# Exploring an antibody interface with PurS

Our target was bacterial PurS, a subunit of phosphoribosylformylglycinamidine synthase, an enzyme of purine biosynthesis.

The target sequence: MIVAVNVHLKKGVLDPQGKAVHHALETLGFKDVDGVRVGKQILLDINTDDKEKAIEIAKKAADELLANPVIENYEIEVK

The starting antibody Fv: VH: QVQLVQSGAEVKKPGASVKVSCKAFGYTDEVIVIHWVRQAPGQGLEWVGWIILQDGQTNYAQKFQGRVTMTRDTSISTAYMELSRLRSDDTAVYYCARNKGGLPGWGIWGQGTMVTVSS VL: DIQMTQSPSSVSASVGDRVTIACRASESVGLRLNWYQQRPGKAPQLLIYAAKILQSGVPSRFSGSGSGTDFTLTINSLQPEDFATYYCQQDRGTVFTFGGGTKLEIK

Computed backbone of the complex, before any changes:
């Protein structure tokens, strides 16, 4: 089954890529967009049909490798 | 090429302060965490703290709370570490370091800055 | 804070020998464990991250093993350039700690 690890910057960490994208949107006339935050979705193809087991594997992978605990949080999403 | 270049050696008297700089080179849109590590002569590595270059958030090792201040200047991509109320056992080489390409571990190190504290 | 204990503090060995260095964490760090090599007068260099993954450019004679609290760095068939000091480091959270180091000396 496919499990997504959605990795994003912690609240309060300044996002330079998001600021660049936001500036570009303002230049193109998207004036109602007040901010942009950029994250990454890491899709794991996990060889199990047990949903709870798949979430546990994904959480362990995120805790041990996929997320930088200084600057990032993550959420798990089954697809 | 990503690299870290530090300021030159310093000689200080006890009770003074020292400010070491670490300039980050390389073109990147990533969030950069600069770690500071020190090493007294003949001794091991000791983590001092980190600063997020982009927003100035910090975290210090408990041993240095109240004596260390880390700052940065984003316009020149430079982190600073200031250590106050210096004493002779603060004599060490001070390194800055960061991760490479989002991977764990610190793959990029500055050349080190020798700080000598003597009366 | 998570304390990292390295053993031995020093080891004397010959070119071609196999050397094993131990690192123990005071609480589980999972796979959040890195190894660094430091030659005299030089900055440390990353050898291994995530307990077991060789940094790009590191020779295959180096290997890392372990998880949780007990970790090992192994150097197979020592070369002259391997005589240096080795440090483990945990990076599980937002506070970082190094082991005390292991000095590898030529016999």
């Amino acid at each position: 089954m496919i499990v997504a690890v959605n990795v994003h910057l912690k609240k309060g960490v300044l996002d330079p890529q998001g600021k660049a994208v936001h500036h570009a949107l303002e230049t193109l006339g998207f004036k109602d967009v007040d901010g942009v935050r950029v994250g990454k979705q890491i899709l794991l193809d996990i060889n199990t049909d047990d949903k709870e087991k798949a979430i546990e594997i994904a959480k362990k992978a995120a805790d041990e490798l996929l997320a930088n605990p200084v600057i990032e949080n993550y959420e798990i999403e089954v697809k | 090429q990503v690299q870290l270049v530090q300021s030159g050696a310093e000689v200080k008297k006890p009770g003074a302060s020292v400010k070491v700089s670490c300039k980050a080179f390389g073109y990147t849109d990533e969030v950069i965490v600069i770690h500071w590590v020190r090493q007294a002569p003949g001794q091991g590595l000791e983590w001092v703290g980190w600063i997020i270059l982009q927003d100035g958030q910090t975290n210090y090792a408990q041993k240095f709370q109240g004596r260390v201040t880390m700052t940065r200047d984003t316009s020149i991509s430079t982190a600073y570490m200031e250590l106050s109320r210096l004493r002779s056992d603060d004599t060490a080489v001070y390194y800055c370091a960061r991760n490479k390409g989002g991977l764990p571990g610190w793959g990029i190190w500055g050349q080190g800055t020798m700080v000598t504290v003597s009366s | 804070d998570i304390q990292m204990t390295q053993s031995p503090s020093s080891v004397s060995a010959s070119v071609g020998d196999r050397v094993t260095i131990a690192c123990r964490a005071s609480e589980s760090v999972g796979l959040r464990l890195n190894w660094y090599q430091q030659r005299p007068g030089k900055a440390p260099q990353l050898l291994i991250y995530a307990a077991k993954i060789l940094q790009s450019g590191v020779p295959s004679r180096f290997s890392g093993s372990g998880s949780g609290t007990d970790f090992t760095l192994t150097i197979n068939s020592l070369q002259p350039e391997d005589f240096a000091t080795y440090y483990c480091q945990q990076d599980r959270g937002t506070v970082f700690t190094f082991g005390g180091g292991t000095k590898l000396e030529i016999k």

The site joined two stretches of PurS, L9 to A20 and A62 to I71, where loops offered hydrophobic side chains and accessible backbone. The heavy chain covered the first stretch and part of the second, while the light chain approached the second around E64 and V70. Numbering is sequential along each chain and follows no antibody scheme.

A script chose the mutations, and each round started from the best design so far, which I'll call the template. Every structure and binding effect came from computation, and none from experiment.

## Round 1: heavy-chain Q54M and D55F

We begin with heavy-chain Q54M and D55F, which together made predicted binding far weaker. In the template, Q54 lay against target P16, while D55 touched target L14 and hydrogen-bonded to its backbone. Phenylalanine's side chain cannot make that bond, a plausible cost, but the variant had no reliable pose to inspect.

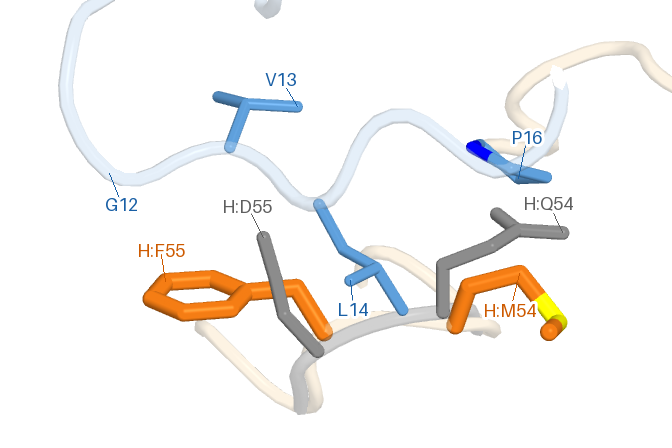
Heavy-chain D55F and Q54M near target G12, V13, L14 and P16, with old side chains gray, new ones orange and target residues blue. Each close-up shows one of several predicted models, with close polar atoms joined by dashes; the text goes by what most predictions agree on, which may be fewer bonds.

## Round 2: heavy-chain V33Y

Heavy-chain V33Y came out far behind in the prediction. The valine had rested on target V70, and with tyrosine the antibody could not be placed with confidence. My reading is that this spot had too little room for a ring.

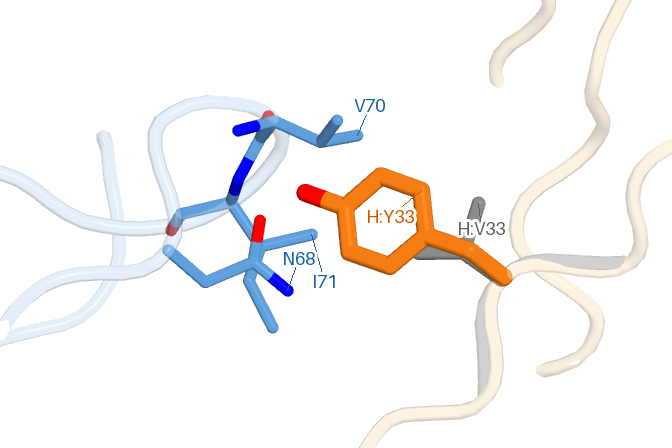
Heavy-chain V33Y laid onto the earlier design's pose, beside target N68, V70 and I71.

## Round 3: heavy-chain N99R

With heavy-chain N99R, computed binding went up. The asparagine, in CDR-H3, had made no consistent contact, whereas arginine lay against target N68. Its greater length probably bridged the gap, and since that partner is neutral, this was no salt bridge. The variant became the template.

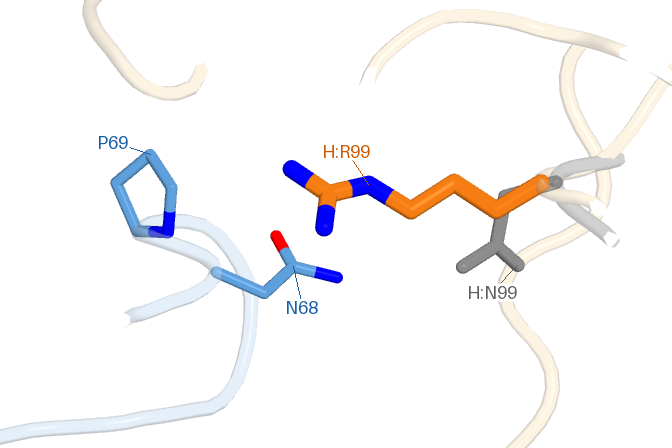
Heavy-chain N99R with target N68 and P69.

## Round 4: heavy-chain Q54D and R99G

Heavy-chain Q54D plus R99G gave a poorer predicted binder. In this template Q54 reached target L14 and P16, but the shorter aspartate kept only P16. Glycine at 99 gave up target N68. Either loss could have mattered, and neither mutation was kept.

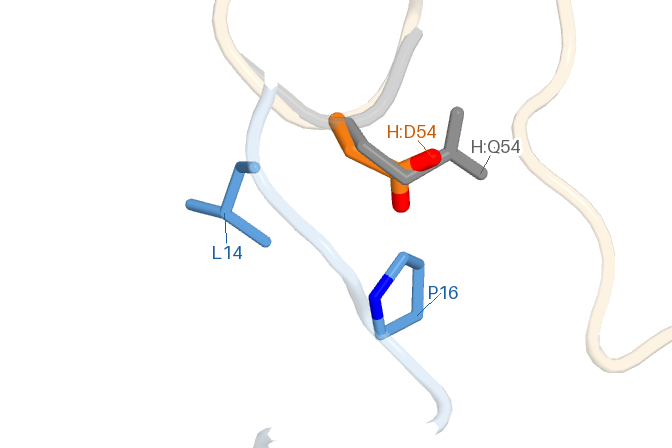
Heavy-chain Q54D with target L14 and P16.

## Round 5: light-chain K52R

Light-chain K52R left predicted binding about the same. One positive side chain replaced another in CDR-L2, and neither engaged the target steadily. The template kept its lysine.

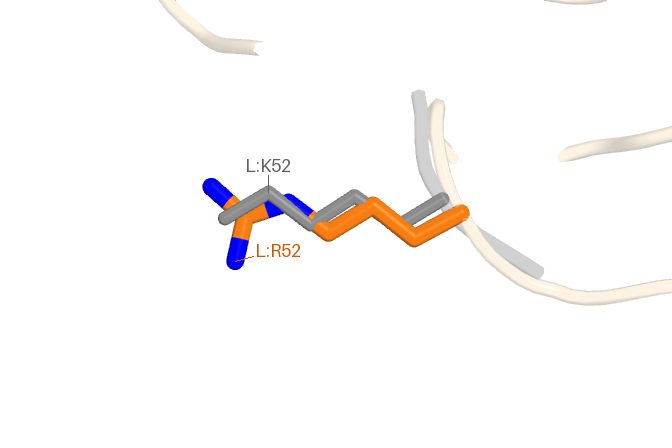
Light-chain K52R, with no target residue close enough to draw.

## Round 6: heavy-chain W50Y and Q57S

The pairing of heavy-chain W50Y and Q57S was expected to hurt. Tyrosine still met target V70, as tryptophan had, and heavy-chain I52 now joined it. Serine, however, lost glutamine's hydrogen bond to the backbone of target G12.

Notice that heavy-chain D55, though unchanged, also lost its packing and hydrogen bond with target L14. That suggests CDR-H2 had shifted, although we cannot say which mutation moved it.

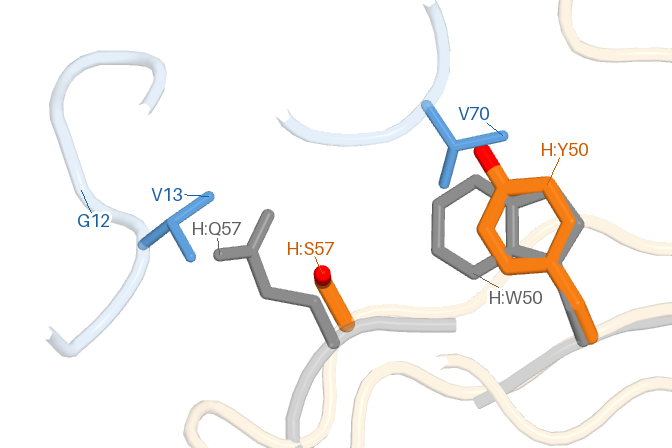
Heavy-chain W50Y and Q57S with target G12, V13 and V70.

## Round 7: light-chain V29I

Computed binding hardly moved with light-chain V29I. Neither valine nor the slightly larger isoleucine made a lasting target contact from this CDR-L1 position, and the template stayed as it was.

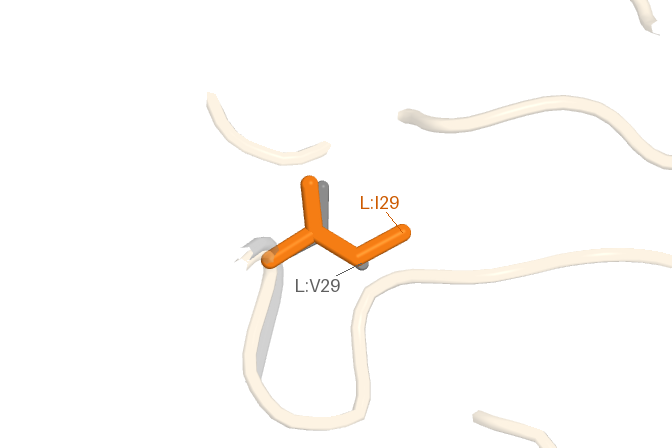
Light-chain V29I, with no target residue within drawing range.

## Round 8: heavy-chain D29L and R99N

Heavy-chain D29L with R99N came out about level in the prediction. Aspartate 29, in CDR-H1, had only grazed target P16 and Q17, while leucine settled against Q17. Meanwhile, the return to asparagine at 99 left just a faint touch on target N68. Given round 3, a gain at 29 may have offset a loss at 99. Neither mutation was carried forward.

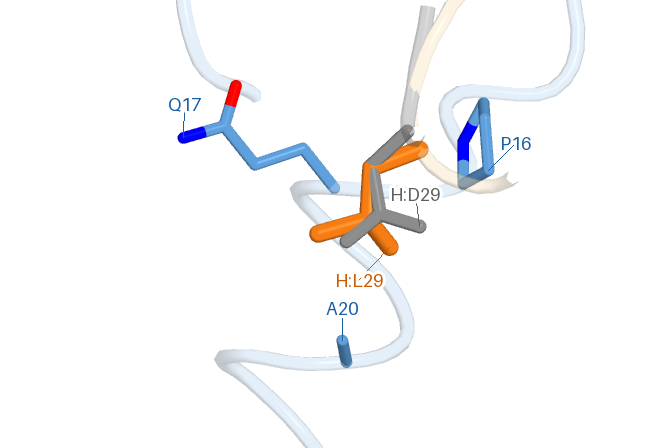
Heavy-chain D29L with target P16, Q17 and A20.

## Round 9: heavy-chain V31Y and V33S

Next came heavy-chain V31Y and V33S, and computed binding went down sharply. V31 had nestled among target L9, V13, P16 and I71, with V33 against target V70. No trustworthy pose emerged for the variant. Tyrosine may have crowded the first hydrophobic patch, or small, polar serine may have covered the second poorly.

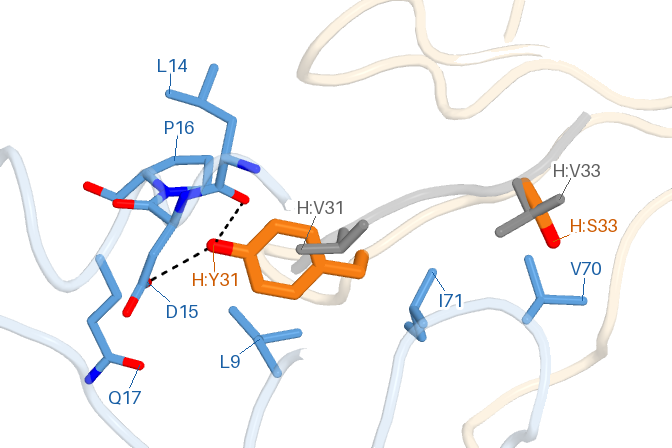
Heavy-chain V31Y and V33S with target residues including L9, P16, V70 and I71.

## Round 10: light-chain G93L

Light-chain G93L was expected to make little difference. Like glycine, leucine merely brushed target P69 and V70 from CDR-L3. The extra hydrophobic bulk found no closer packing, and the template retained glycine.

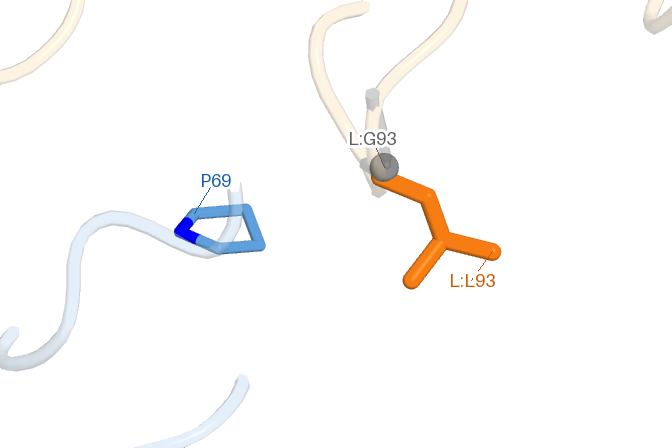
Light-chain G93L beside target P69.

## Round 11: heavy-chain D55I and light-chain L31R

Combining heavy-chain D55I with light-chain L31R produced a far poorer predicted binder. Isoleucine touched target V13 and L14 but lacked aspartate's bond to the L14 backbone, and heavy-chain Q57 lost its bond to target G12.

On the light chain, arginine kept leucine's contact with target E64 and added a salt bridge, while R32 gained a hydrogen bond to the backbone of target A62. So new contacts were no guarantee. The CDR-H2 losses may have outweighed them, though the two mutations were never separated.

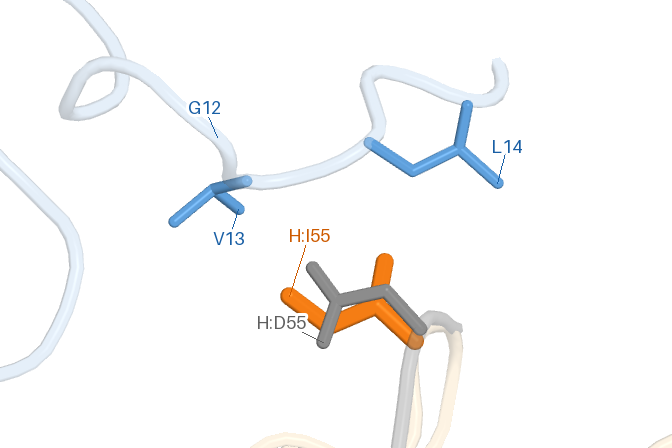
Heavy-chain D55I with target G12, V13 and L14.

## Round 12: heavy-chain T58I and light-chain V95T

Predicted binding was stronger with heavy-chain T58I and light-chain V95T, and both entered the template. These positions, in CDR-H2 and CDR-L3 respectively, had no persistent contact with PurS before or after. The contacts did not explain this result.

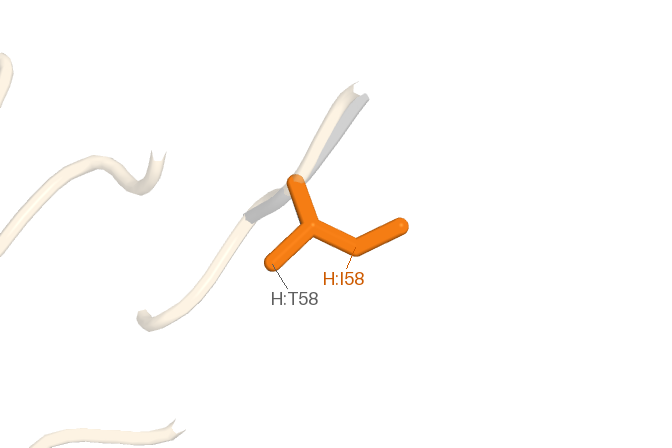
Heavy-chain T58I, with no target residue near enough to show.

## Round 13: light-chain L31I and G93S

Light-chain L31I and G93S fell far behind the new template in the prediction. Isoleucine preserved the contact with target E64, while serine lost glycine's glancing touch on target P69 and V70. Light-chain R32 traded target L65 for P69, light-chain T94 picked up target V70, and heavy-chain Q54 let go of target L14. Perhaps the altered branching or the loss of glycine's flexibility reseated the antibody, but these modest shifts did not clearly account for so large an effect.

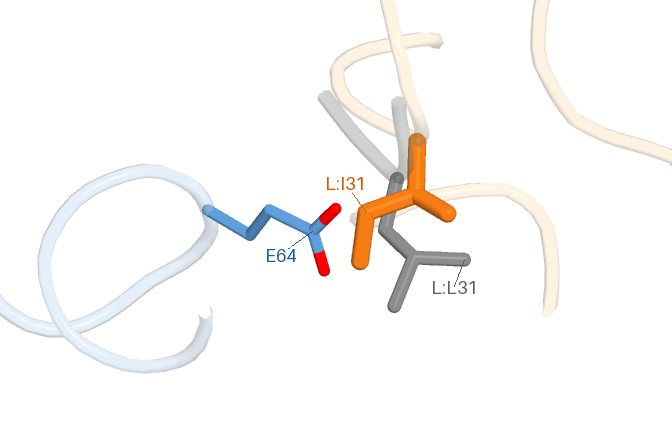
Light-chain L31I beside target E64.

## Round 14: heavy-chain V31I and R99G

Heavy-chain V31I together with R99G was expected to hurt badly. Isoleucine held on to target L9, P16 and I71 but lost V13, and heavy-chain Q54 slipped off target L14. Glycine again abandoned target N68. Even one extra carbon may have disturbed the fit at 31, although removing arginine confounded that reading.

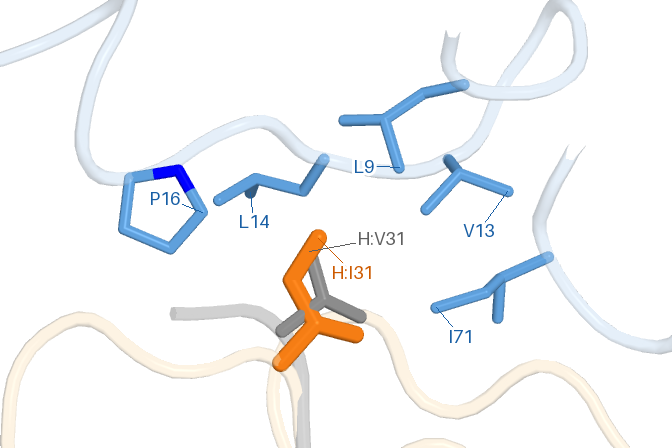
Heavy-chain V31I with target L9, V13, L14, P16 and I71.

## Round 15: heavy-chain E30M and V33F

After heavy-chain E30M and V33F, predicted binding was much weaker. E30 had only skimmed target P16, whereas V33 sat against target V70. The variant's placement was too uncertain to assign contacts. By analogy with round 2, I suspect the ring at 33, without ruling out the methionine.

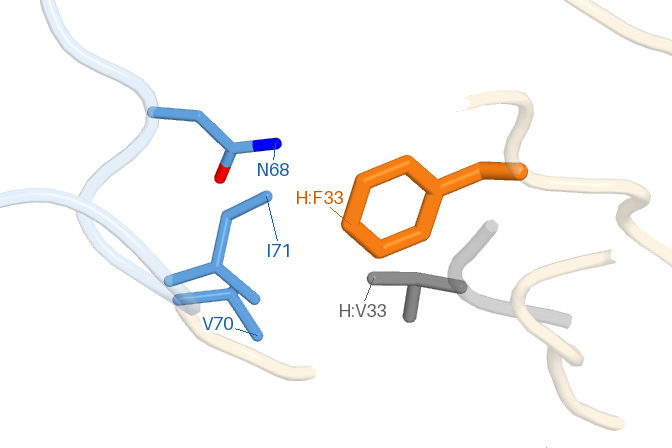
Heavy-chain V33F with target N68, V70 and I71.

## Round 16: heavy-chain V33Y

Heavy-chain V33Y returned on the current template, and computed binding went down steeply. Once more, replacing the valine that met target V70 left no dependable pose. The mutations adopted since round 2 had apparently made no room for tyrosine.

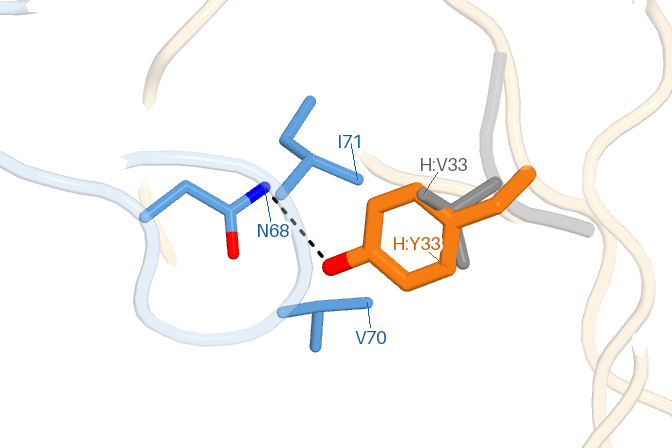
Heavy-chain V33Y near target N68, V70 and I71.

## Round 17: heavy-chain W50V and R99Q

The variant with heavy-chain W50V and R99Q was a much poorer predicted binder. Tryptophan had covered target V70 and arginine had reached target N68, but now no convincing arrangement emerged. Both replacements were smaller, so lost surface and lost reach were each plausible causes.

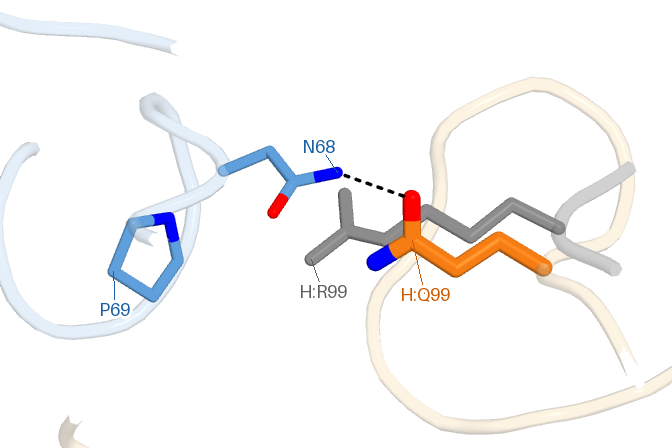
Heavy-chain R99Q with target N68 and P69.

## Round 18: heavy-chain D29Y and K100G

Heavy-chain D29Y and K100G came out ahead in the prediction, and both were kept. In this template aspartate 29 already lay against target Q17, and tyrosine extended that contact to A20, about a helical turn along. Its broad ring may have suited the helix surface. Neither residue at 100 made steady contact, but glycine could have altered CDR-H3, so the credit belongs to the pair.

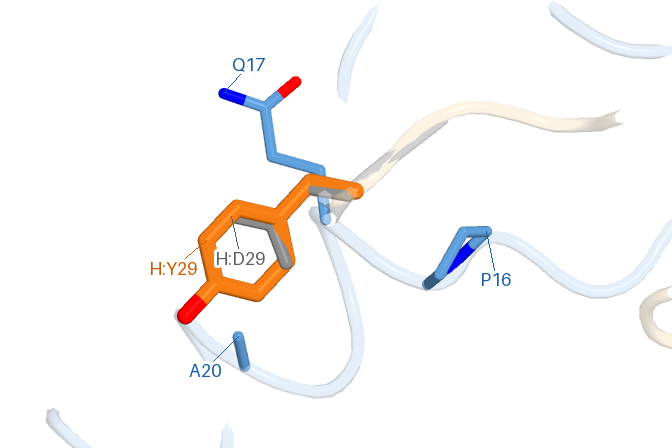
Heavy-chain D29Y with target P16, Q17 and A20.

## The resulting design and what PurS asked of it

The best design overall carried heavy-chain D29Y, T58I, N99R and K100G, plus light-chain V95T. Its predicted binding was far stronger than the starting antibody's, and its interface was modelled with confidence.

Its sequence: VH: QVQLVQSGAEVKKPGASVKVSCKAFGYTYEVIVIHWVRQAPGQGLEWVGWIILQDGQINYAQKFQGRVTMTRDTSISTAYMELSRLRSDDTAVYYCARRGGGLPGWGIWGQGTMVTVSS VL: DIQMTQSPSSVSASVGDRVTIACRASESVGLRLNWYQQRPGKAPQLLIYAAKILQSGVPSRFSGSGSGTDFTLTINSLQPEDFATYYCQQDRGTTFTFGGGTKLEIK

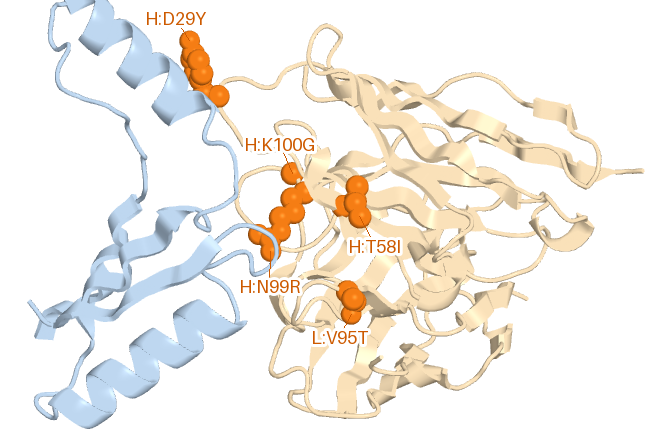
The whole final complex, with the target pale blue, the binder pale orange and side chains that differ from the start as orange spheres.

So what should you take away? The predictions favored a closely fitted hydrophobic center. Heavy-chain V31 sat among target L9, V13, P16 and I71, with heavy-chain I52 also on I71. Around target V70 they favored a compact valine at heavy-chain 33, alongside the aromatic heavy-chain W50 and light-chain F96.

Beside that center, they favored keeping polar heavy-chain D55 and Q57, bonded to the backbone of target L14 and G12, with heavy-chain Q54 over target L14 and P16. Across the site, light-chain L31 met target E64, light-chain R32 bonded to the backbone of target D63 and A67, and heavy-chain P104 covered target L65. Heavy-chain I52 and P104 and light-chain R32 and F96 were never varied, so their roles rested on modelled contacts alone.

The predictions also favored reach: arginine at heavy-chain 99 toward target N68 and, less certainly, tyrosine at heavy-chain 29 toward target Q17 and A20. They argued most directly against an aromatic ring at heavy-chain 33. From paired mutations, they also cautioned against enlarging heavy-chain 31, shrinking heavy-chain 50, replacing light-chain L31, or trading the hydrogen bonds to the target's backbone for hydrophobic bulk.